The target was 6-pyruvoyl tetrahydrobiopterin synthase from Ditrysia.

Target sequence: MSSLPIVSIIRRETFSSAHRLHSPFLSDEENKKVYGKCNNPNGHGHNYVVLVTVKGPVDPQTGMVMNITDLKKYIKTAILEPLDHKNLDNDVPYFKTMASTTENVAIYVWDQLQRIMEKPQLLHEVKILETEKNHVVYRGGNTYSRKKPDSSCHRSHVSHEVSSDSD

Starting antibody Fv, numbered sequentially along VH and VL: VH: QITLKESGPTLVKPTQTLTLTCTFSGFSLTRGIIAVSWIRQPPGKALEWLASILGLDIKSNNPSLKSRLTVTKDTSKNQVVLTMTNMDPVDTATYYCARADLYQEPSLAFDVWGQGTLVTVSS VL: DIQMTQSPSSLSTSVGDRVTITCRASQGIPYMLAWYQQKPGKAPKLLIYAASNLHSGVASRFSGSGSGTDFTFTISSLQPEDVATYFCQQGLGLHLTFGQGTKLEIK

Predicted starting complex, target first:
Amino acid sequence: MSSLPIVSIIRRETFSSAHRLHSPFLSDEENKKVYGKCNNPNGHGHNYVVLVTVKGPVDPQTGMVMNITDLKKYIKTAILEPLDHKNLDNDVPYFKTMASTTENVAIYVWDQLQRIMEKPQLLHEVKILETEKNHVVYRGGNTYSRKKPDSSCHRSHVSHEVSSDSD
Amino acid sequence: QITLKESGPTLVKPTQTLTLTCTFSGFSLTRGIIAVSWIRQPPGKALEWLASILGLDIKSNNPSLKSRLTVTKDTSKNQVVLTMTNMDPVDTATYYCARADLYQEPSLAFDVWGQGTLVTVSS
Amino acid sequence: DIQMTQSPSSLSTSVGDRVTITCRASQGIPYMLAWYQQKPGKAPKLLIYAASNLHSGVASRFSGSGSGTDFTFTISSLQPEDVATYFCQQGLGLHLTFGQGTKLEIK
């Protein structure tokens, strides 16, 4: 029985993607009303910042929660390879049935990391900066529905460091 | 079209080391989101995952088999190699390699399997 | 390790019947569950991924549902070619585990 200090480590990476906010569950008129200028058929792009936080006990032999080299590989595999320099809606199969809101990008990134990490329980938080002003935080947990994405270009509020402004 | 095929010895003596090769075509293990895994099935029993390797050398071995397993790849030959030390009659099983493509499907599910090879461990 | 428990272990029923197989995970795995069919002497075949998504080319009589720890696989109307062993697989992380399987036979 041992009690080890719990520490978070955070790795920051960037990727660039184009997208259009368009829900397959809404009519064309509803899409324009909900997403406004972000529904433009020609799309638009962002330089996303992703911050991945892993949290766990510090190993007394190595002094690490996780080898940062492994975290780099996880982020490259789960986030950069599928998303960087991609059109989210056209190049990423997940977003063919889900609007590519920053909230859904955060959930996607979380799920991708969860399935490839050796110790998925160490994943604590995914934070995505869509712009300097628009940040989304996802920490896993309960879901209410996976069939009806909750998305908005200018607004979607979750109390836990999630903010959304219209772009 | 994507294929995988297992090759290697079908009879191994106890304590020997098993080396199996998975040769695949129709995809490459240079991208990090493709996984090739080794899975075995003893006769009449459940499937057991052994090891996985992804394109960026992300590897995972079944902890119940500890350091008996080594998985490596040769991307120029489209091969993944499993090495399993100290074979025992309880390791008699059909050994499969299988592919998962995390880009296409966000859950780790094996959409293409090799035909399998039966490895018998006996004296 | 995440243990996967299937029920029943075997099932014998008639062509046209509705078949239900359940799978329970020892801890939460959100939707990260797959279902496979395996016929004797053959490699497994993926039927359902991410708990409920039908894999390409799979007949629509197959379906899956559930999340978290409790999952259900259904064949809406059993066909003769569906005689096989069925098993679930959790895909949370790289430490994969499979259910013990359900052997399905026709009376």

Every structure and binding effect described here was predicted by computation, not measured.

The first design combined VH G32→R and VL P30→Y. The glycine backbone had hydrogen-bonded to target E81, while the proline had no stable contact. The pair was predicted to impair binding severely. No reliable pose emerged, leaving the cause unclear.

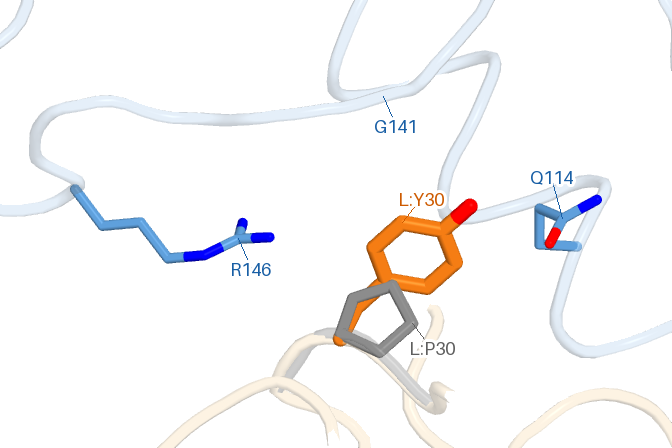
VL P30→Y overlaid on the parent pose near target Q114, G141 and R146, with the old side chain gray, the new orange and the target blue. In every panel, a dashed line is a polar contact in that particular model; the text counts only contacts that most of the models share.

VL P30→N came next with VL L92→F, whose leucine had rested against target Q114 and P120. This design was superior by the score and became the parent sequence. Phenylalanine kept both contacts, and asparagine grazed target D111 and Q114; either could have helped.

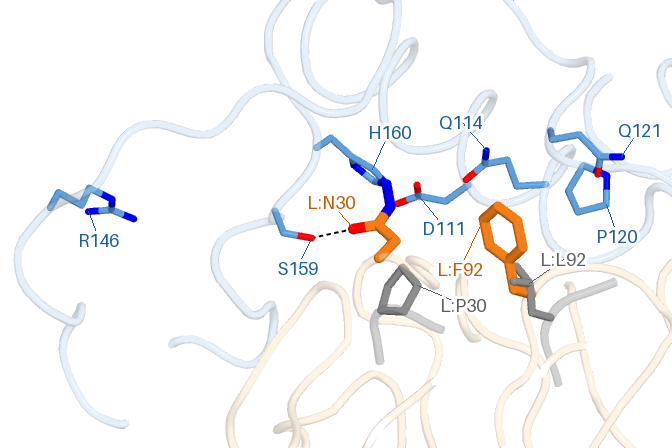
VL L92→F and P30→N near target D111, Q114 and P120.

VH I33→L altered a residue lying against target T77, while VL F92→L restored leucine beside target Q114 and P120. Predicted to improve binding, both were carried forward. The pose shifted: VL L92 touched its partners only lightly, and VH L33 reached target P82 as well as T77. Leucine's different branching may have suited that surface.

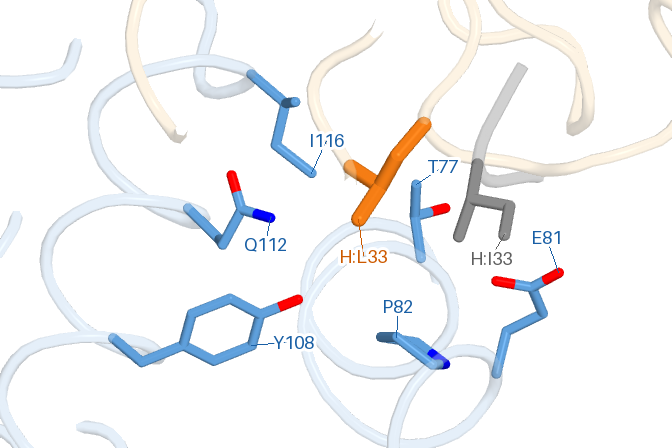
VH I33→L near target T77, E81 and P82.

VH I58→Y was paired with VL A50→S. The isoleucine had nestled among target K73, Y74, T77 and I116; the alanine had no regular partner. The design was far inferior by the score and could not be placed reliably. Tyrosine was perhaps too large for this helical surface.

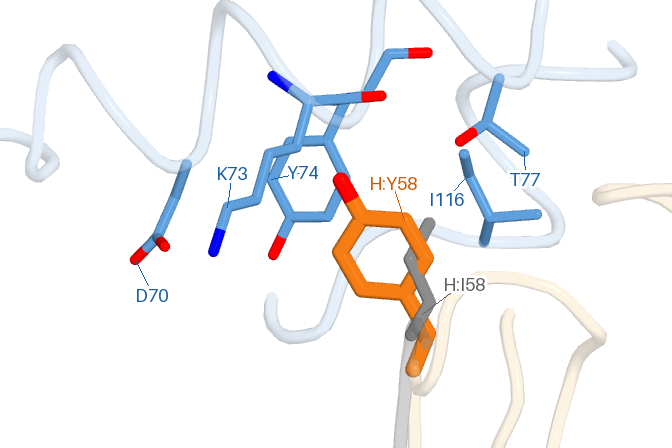
VH I58→Y near target K73, Y74, T77 and I116.

In VL, N30→W and M32→S replaced an asparagine skimming target G141 and T143 and a methionine against target R115. The predicted effect was neutral, so the parent sequence stayed. Tryptophan met G141 and serine hydrogen-bonded to R115, gains possibly offset by losses such as the backbone bond from VL G93 to target Q114.

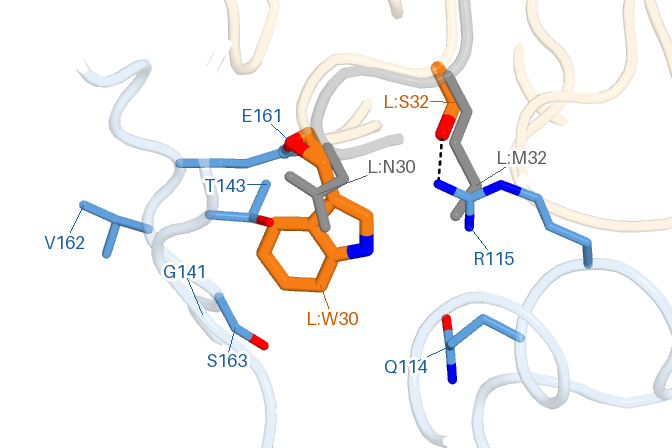
VL N30→W and M32→S near target R115, G141 and T143.

VH Q104→Y and P106→I changed residues touching target P93 and Y94, respectively. Predicted binding was essentially unchanged, and neither was kept. Both contacts survived and isoleucine also reached target D111 and R115, but losing the VL G93 backbone bond again may have cancelled any benefit.

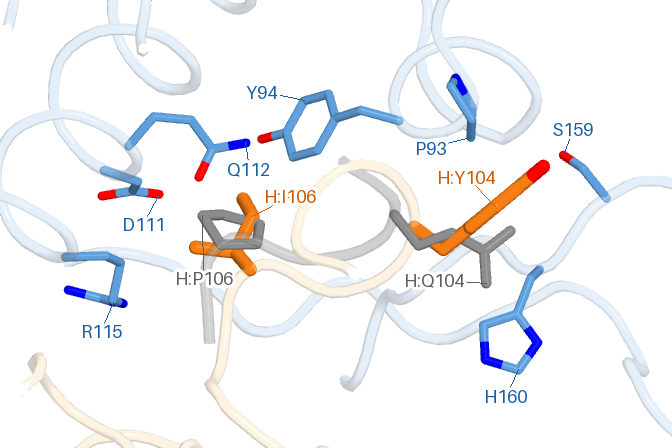
VH Q104→Y and P106→I near target P93, Y94, D111 and R115.

VH L33→K and L108→D put charges in place of two leucines, the first against target T77 and P82, the second just reaching target R115. The pair was predicted to be strongly deleterious. Aspartate contacted R115 without forming a salt bridge, and lysine only brushed target E81. Nonpolar packing had apparently been surrendered with no ion pair in return.

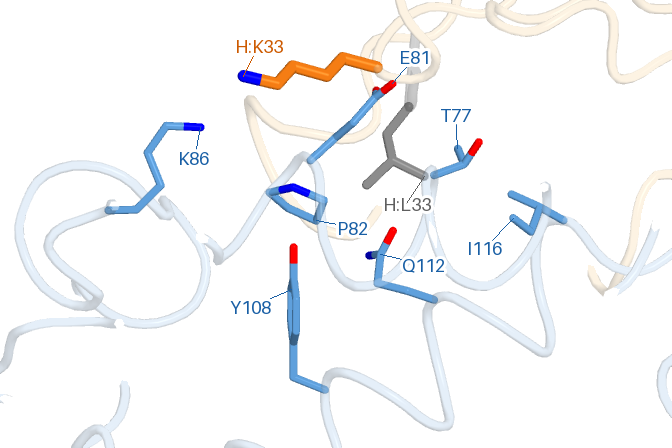
VH L33→K near target T77, E81 and P82.

The next replacements were VH S60→Y and VL N30→L. Serine had hydrogen-bonded to target E118, and asparagine had skimmed target G141 and T143. By the score, the result was far inferior. Leucine found no lasting contact, whereas tyrosine bonded to target Y74 and the backbone of I116 and E118. However, VL H95 lost its hydrogen bond to E118, suggesting that the ring disturbed a favorable polar arrangement.

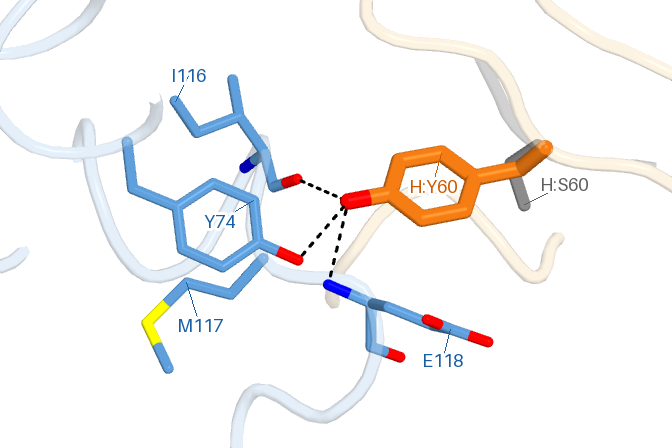
VH S60→Y near target Y74, I116, M117 and E118.

VH Y103→M accompanied VL L94→D. The tyrosine had bonded to target E81 and leaned on E81 and P82; the leucine had covered target I116. A large impairment of binding was predicted. Methionine lay against target P82 and P93, while aspartate touched target E118 and formed a backbone bond with M117. Uncovering I116 and bringing two acids together plausibly hurt, though neither replacement was tested alone.

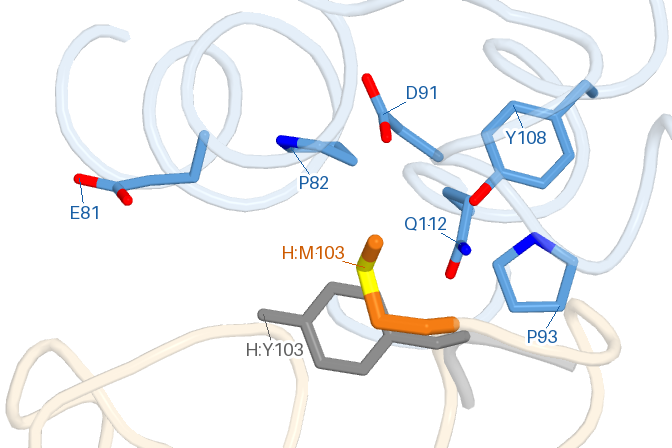
VH Y103→M near target E81, P82 and P93.

VH I58→Y, at the contact with target K73, Y74, T77 and I116, returned with VL L92→D, whose leucine had lightly touched target Q114 and P120. This combination was predicted to be highly deleterious and gave no dependable pose. The same result with two different partners cast suspicion on the tyrosine.

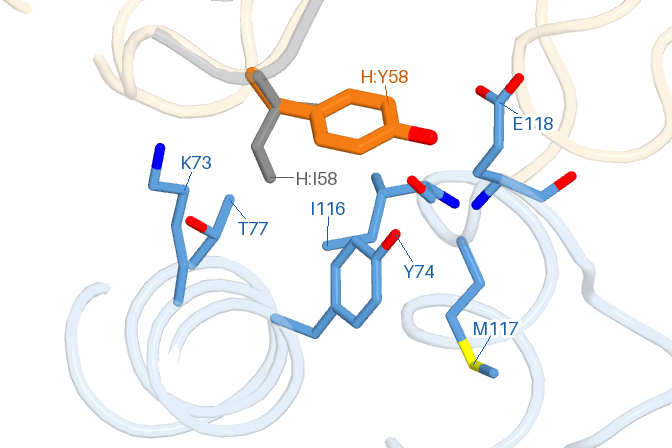
VH I58→Y overlaid on the parent pose near target K73, Y74, T77 and I116.

VH I58→W changed that same packing residue, alongside VH E105→S at a position without steady contact. Predicted binding was greatly impaired. In a shifted pose, tryptophan merely grazed target I116, and serine target Y94 and Q112. The space that held isoleucine probably could not accept a large ring.

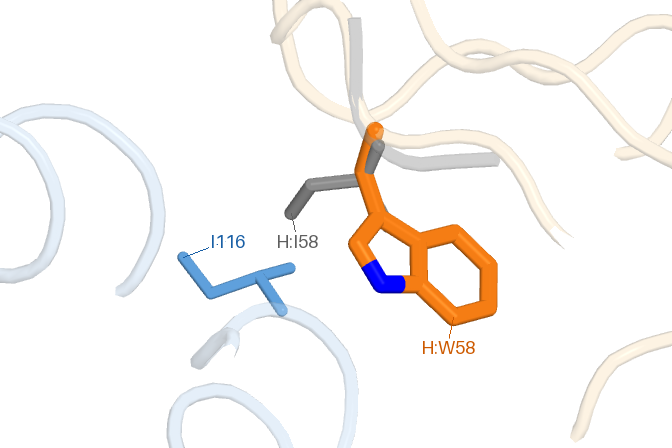
VH I58→W near target I116, with the parent overlaid on the new pose.

VH G32→Y and VL N53→E replaced residues in faint contact, glycine with target T77 and E81, asparagine with target R146 to K148. The design was inferior by the score. Glutamate engaged R146 and the K147 backbone, but tyrosine found no stable partner, and VH Y103 lost its bond to E81. Bulk in place of glycine may have displaced its neighbors.

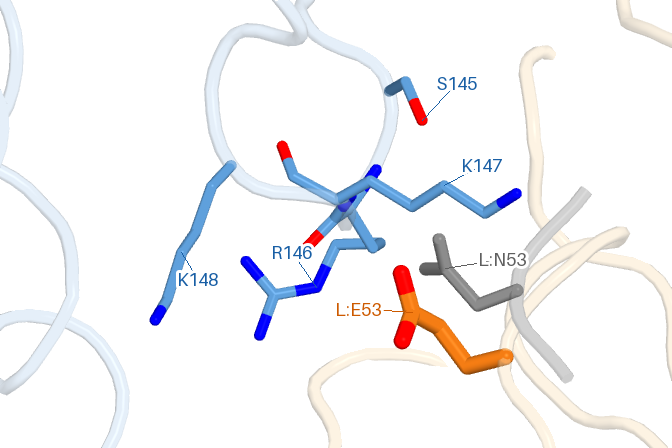
VL N53→E near target R146, K147 and K148.

VH Y103→T removed the ring contacting target E81 and P82, while VL S52→E changed a serine brushing target S145 and K147. Together they were predicted to impair binding sharply. The pose moved, with threonine scarcely reaching target P93 and glutamate scarcely reaching target K147 and K148. Threonine may have been too short to pack well.

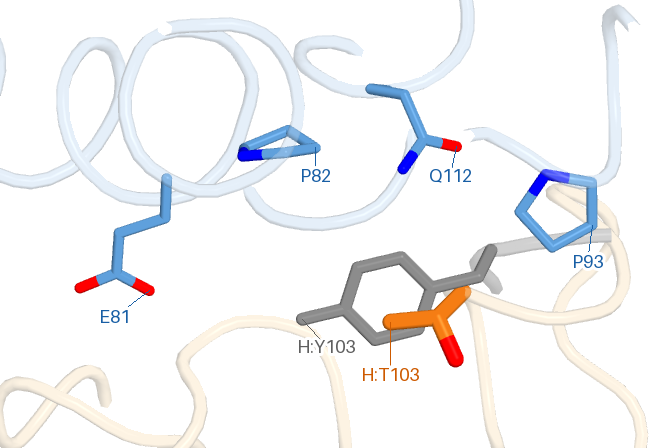
VH Y103→T near target E81, P82 and P93.

VH L56→A shortened a leucine spanning target K76, T77 and E81, and VH Y103→K replaced the tyrosine on target E81 and P82. The prediction was strongly deleterious. Without a trustworthy pose, lost packing at both sites remained only a plausible explanation.

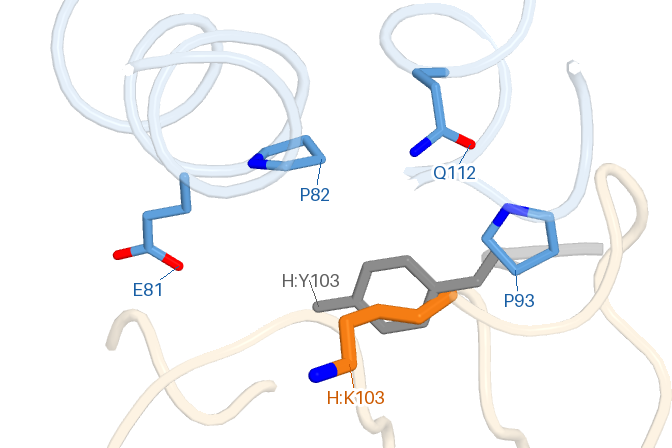
VH Y103→K near target E81, P82 and P93.

VH Y103→L, again at the contact with target E81 and P82, was joined by VL G91→D, where glycine had hardly reached target R115. This design was predicted to improve binding greatly and became the parent sequence. Leucine settled on target P93, aspartate formed a salt bridge with R115, and VH G32 regained its backbone bond to E81. The ion pair was a likely contributor, but its effect could not be separated from the leucine's.

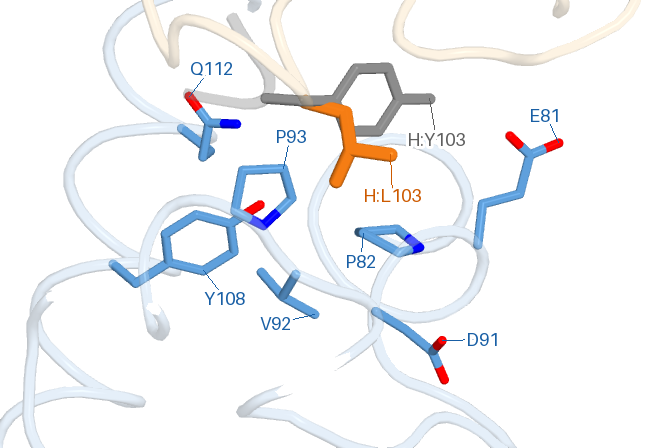
VH Y103→L near target E81, P82 and P93.

VH L56→R and L103→Y then replaced one leucine on target K76, T77 and E81 and another on target P93. The pair was inferior by the score. Tyrosine bonded to E81 again, and arginine formed a salt bridge with E81 but sat close to the positive K76. Repulsion or the lost P93 contact may have outweighed the new bonds.

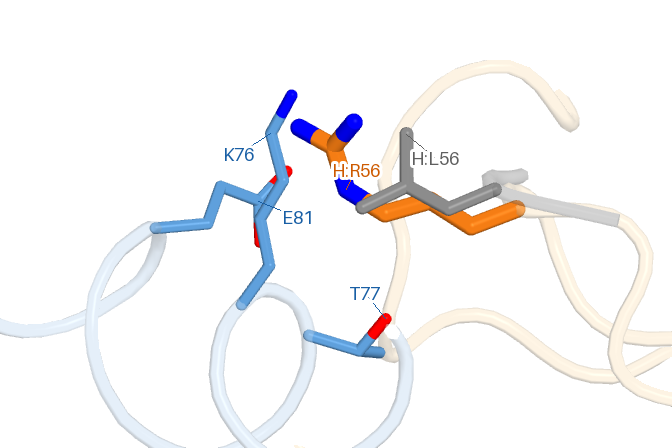
VH L56→R near target K76, T77 and E81.

VH L56→K, at the same contact with target K76, T77 and E81, came with VL Y31→V, whose tyrosine had hydrogen-bonded to target D111 and R115 and touched R146. The design was predicted to be neutral and was not adopted. Lysine lay near K76, and valine made no steady contact. New packing elsewhere, on target K73, T77 and V92, may have compensated.

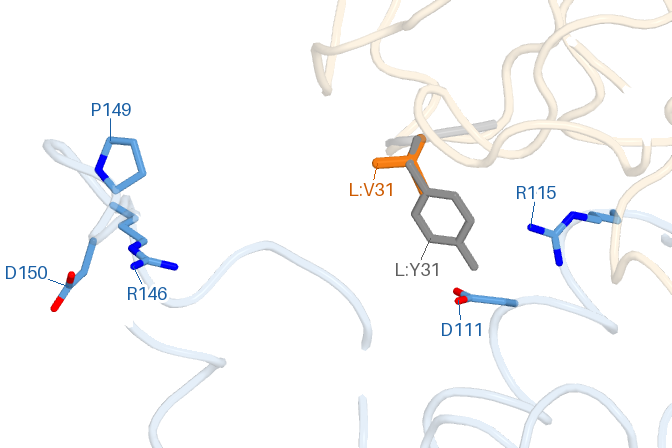
VL Y31→V near target D111, R115 and R146.

The best design, far superior to the start by the score, carried VH I33→L, VH Y103→L, VL P30→N and VL G91→D.

Final sequence: VH: QITLKESGPTLVKPTQTLTLTCTFSGFSLTRGLIAVSWIRQPPGKALEWLASILGLDIKSNNPSLKSRLTVTKDTSKNQVVLTMTNMDPVDTATYYCARADLLQEPSLAFDVWGQGTLVTVSS VL: DIQMTQSPSSLSTSVGDRVTITCRASQGINYMLAWYQQKPGKAPKLLIYAASNLHSGVASRFSGSGSGTDFTFTISSLQPEDVATYFCQQDLGLHLTFGQGTKLEIK

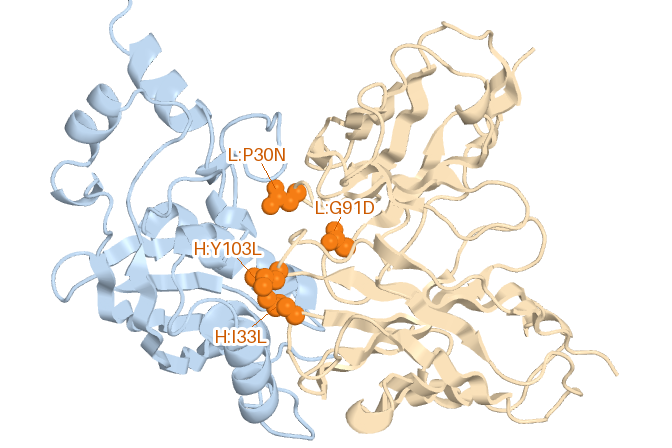
The whole final complex, with the target pale blue, the binder pale orange and side chains differing from the start as orange spheres.

Overall, the predictions favored medium-sized aliphatic side chains along the target's helices and adjoining loops: VH L33 on T77 and P82, VH I58 on K73, Y74 and T77, and VH L54 and VL L94 on I116. VH L103 on target P93 was favored together with an acid at VL 91 facing target R115. Hydrogen bonds completed the modelled interface, from VH G32 to target E81, VH S60 and VL H95 to target E118, and VL G93 to target Q114. VH L56 and VL Y31 also made contacts, but could be replaced together at little predicted cost.

The predictions disfavored designs with large rings at VH 58, bulk at VH 32 or 60, or charge at VH 33 or VL 94, as well as those with methionine, threonine or lysine at VH 103, although each came with a second replacement. Added contacts often brought no predicted benefit when existing hydrogen bonds or packing were lost.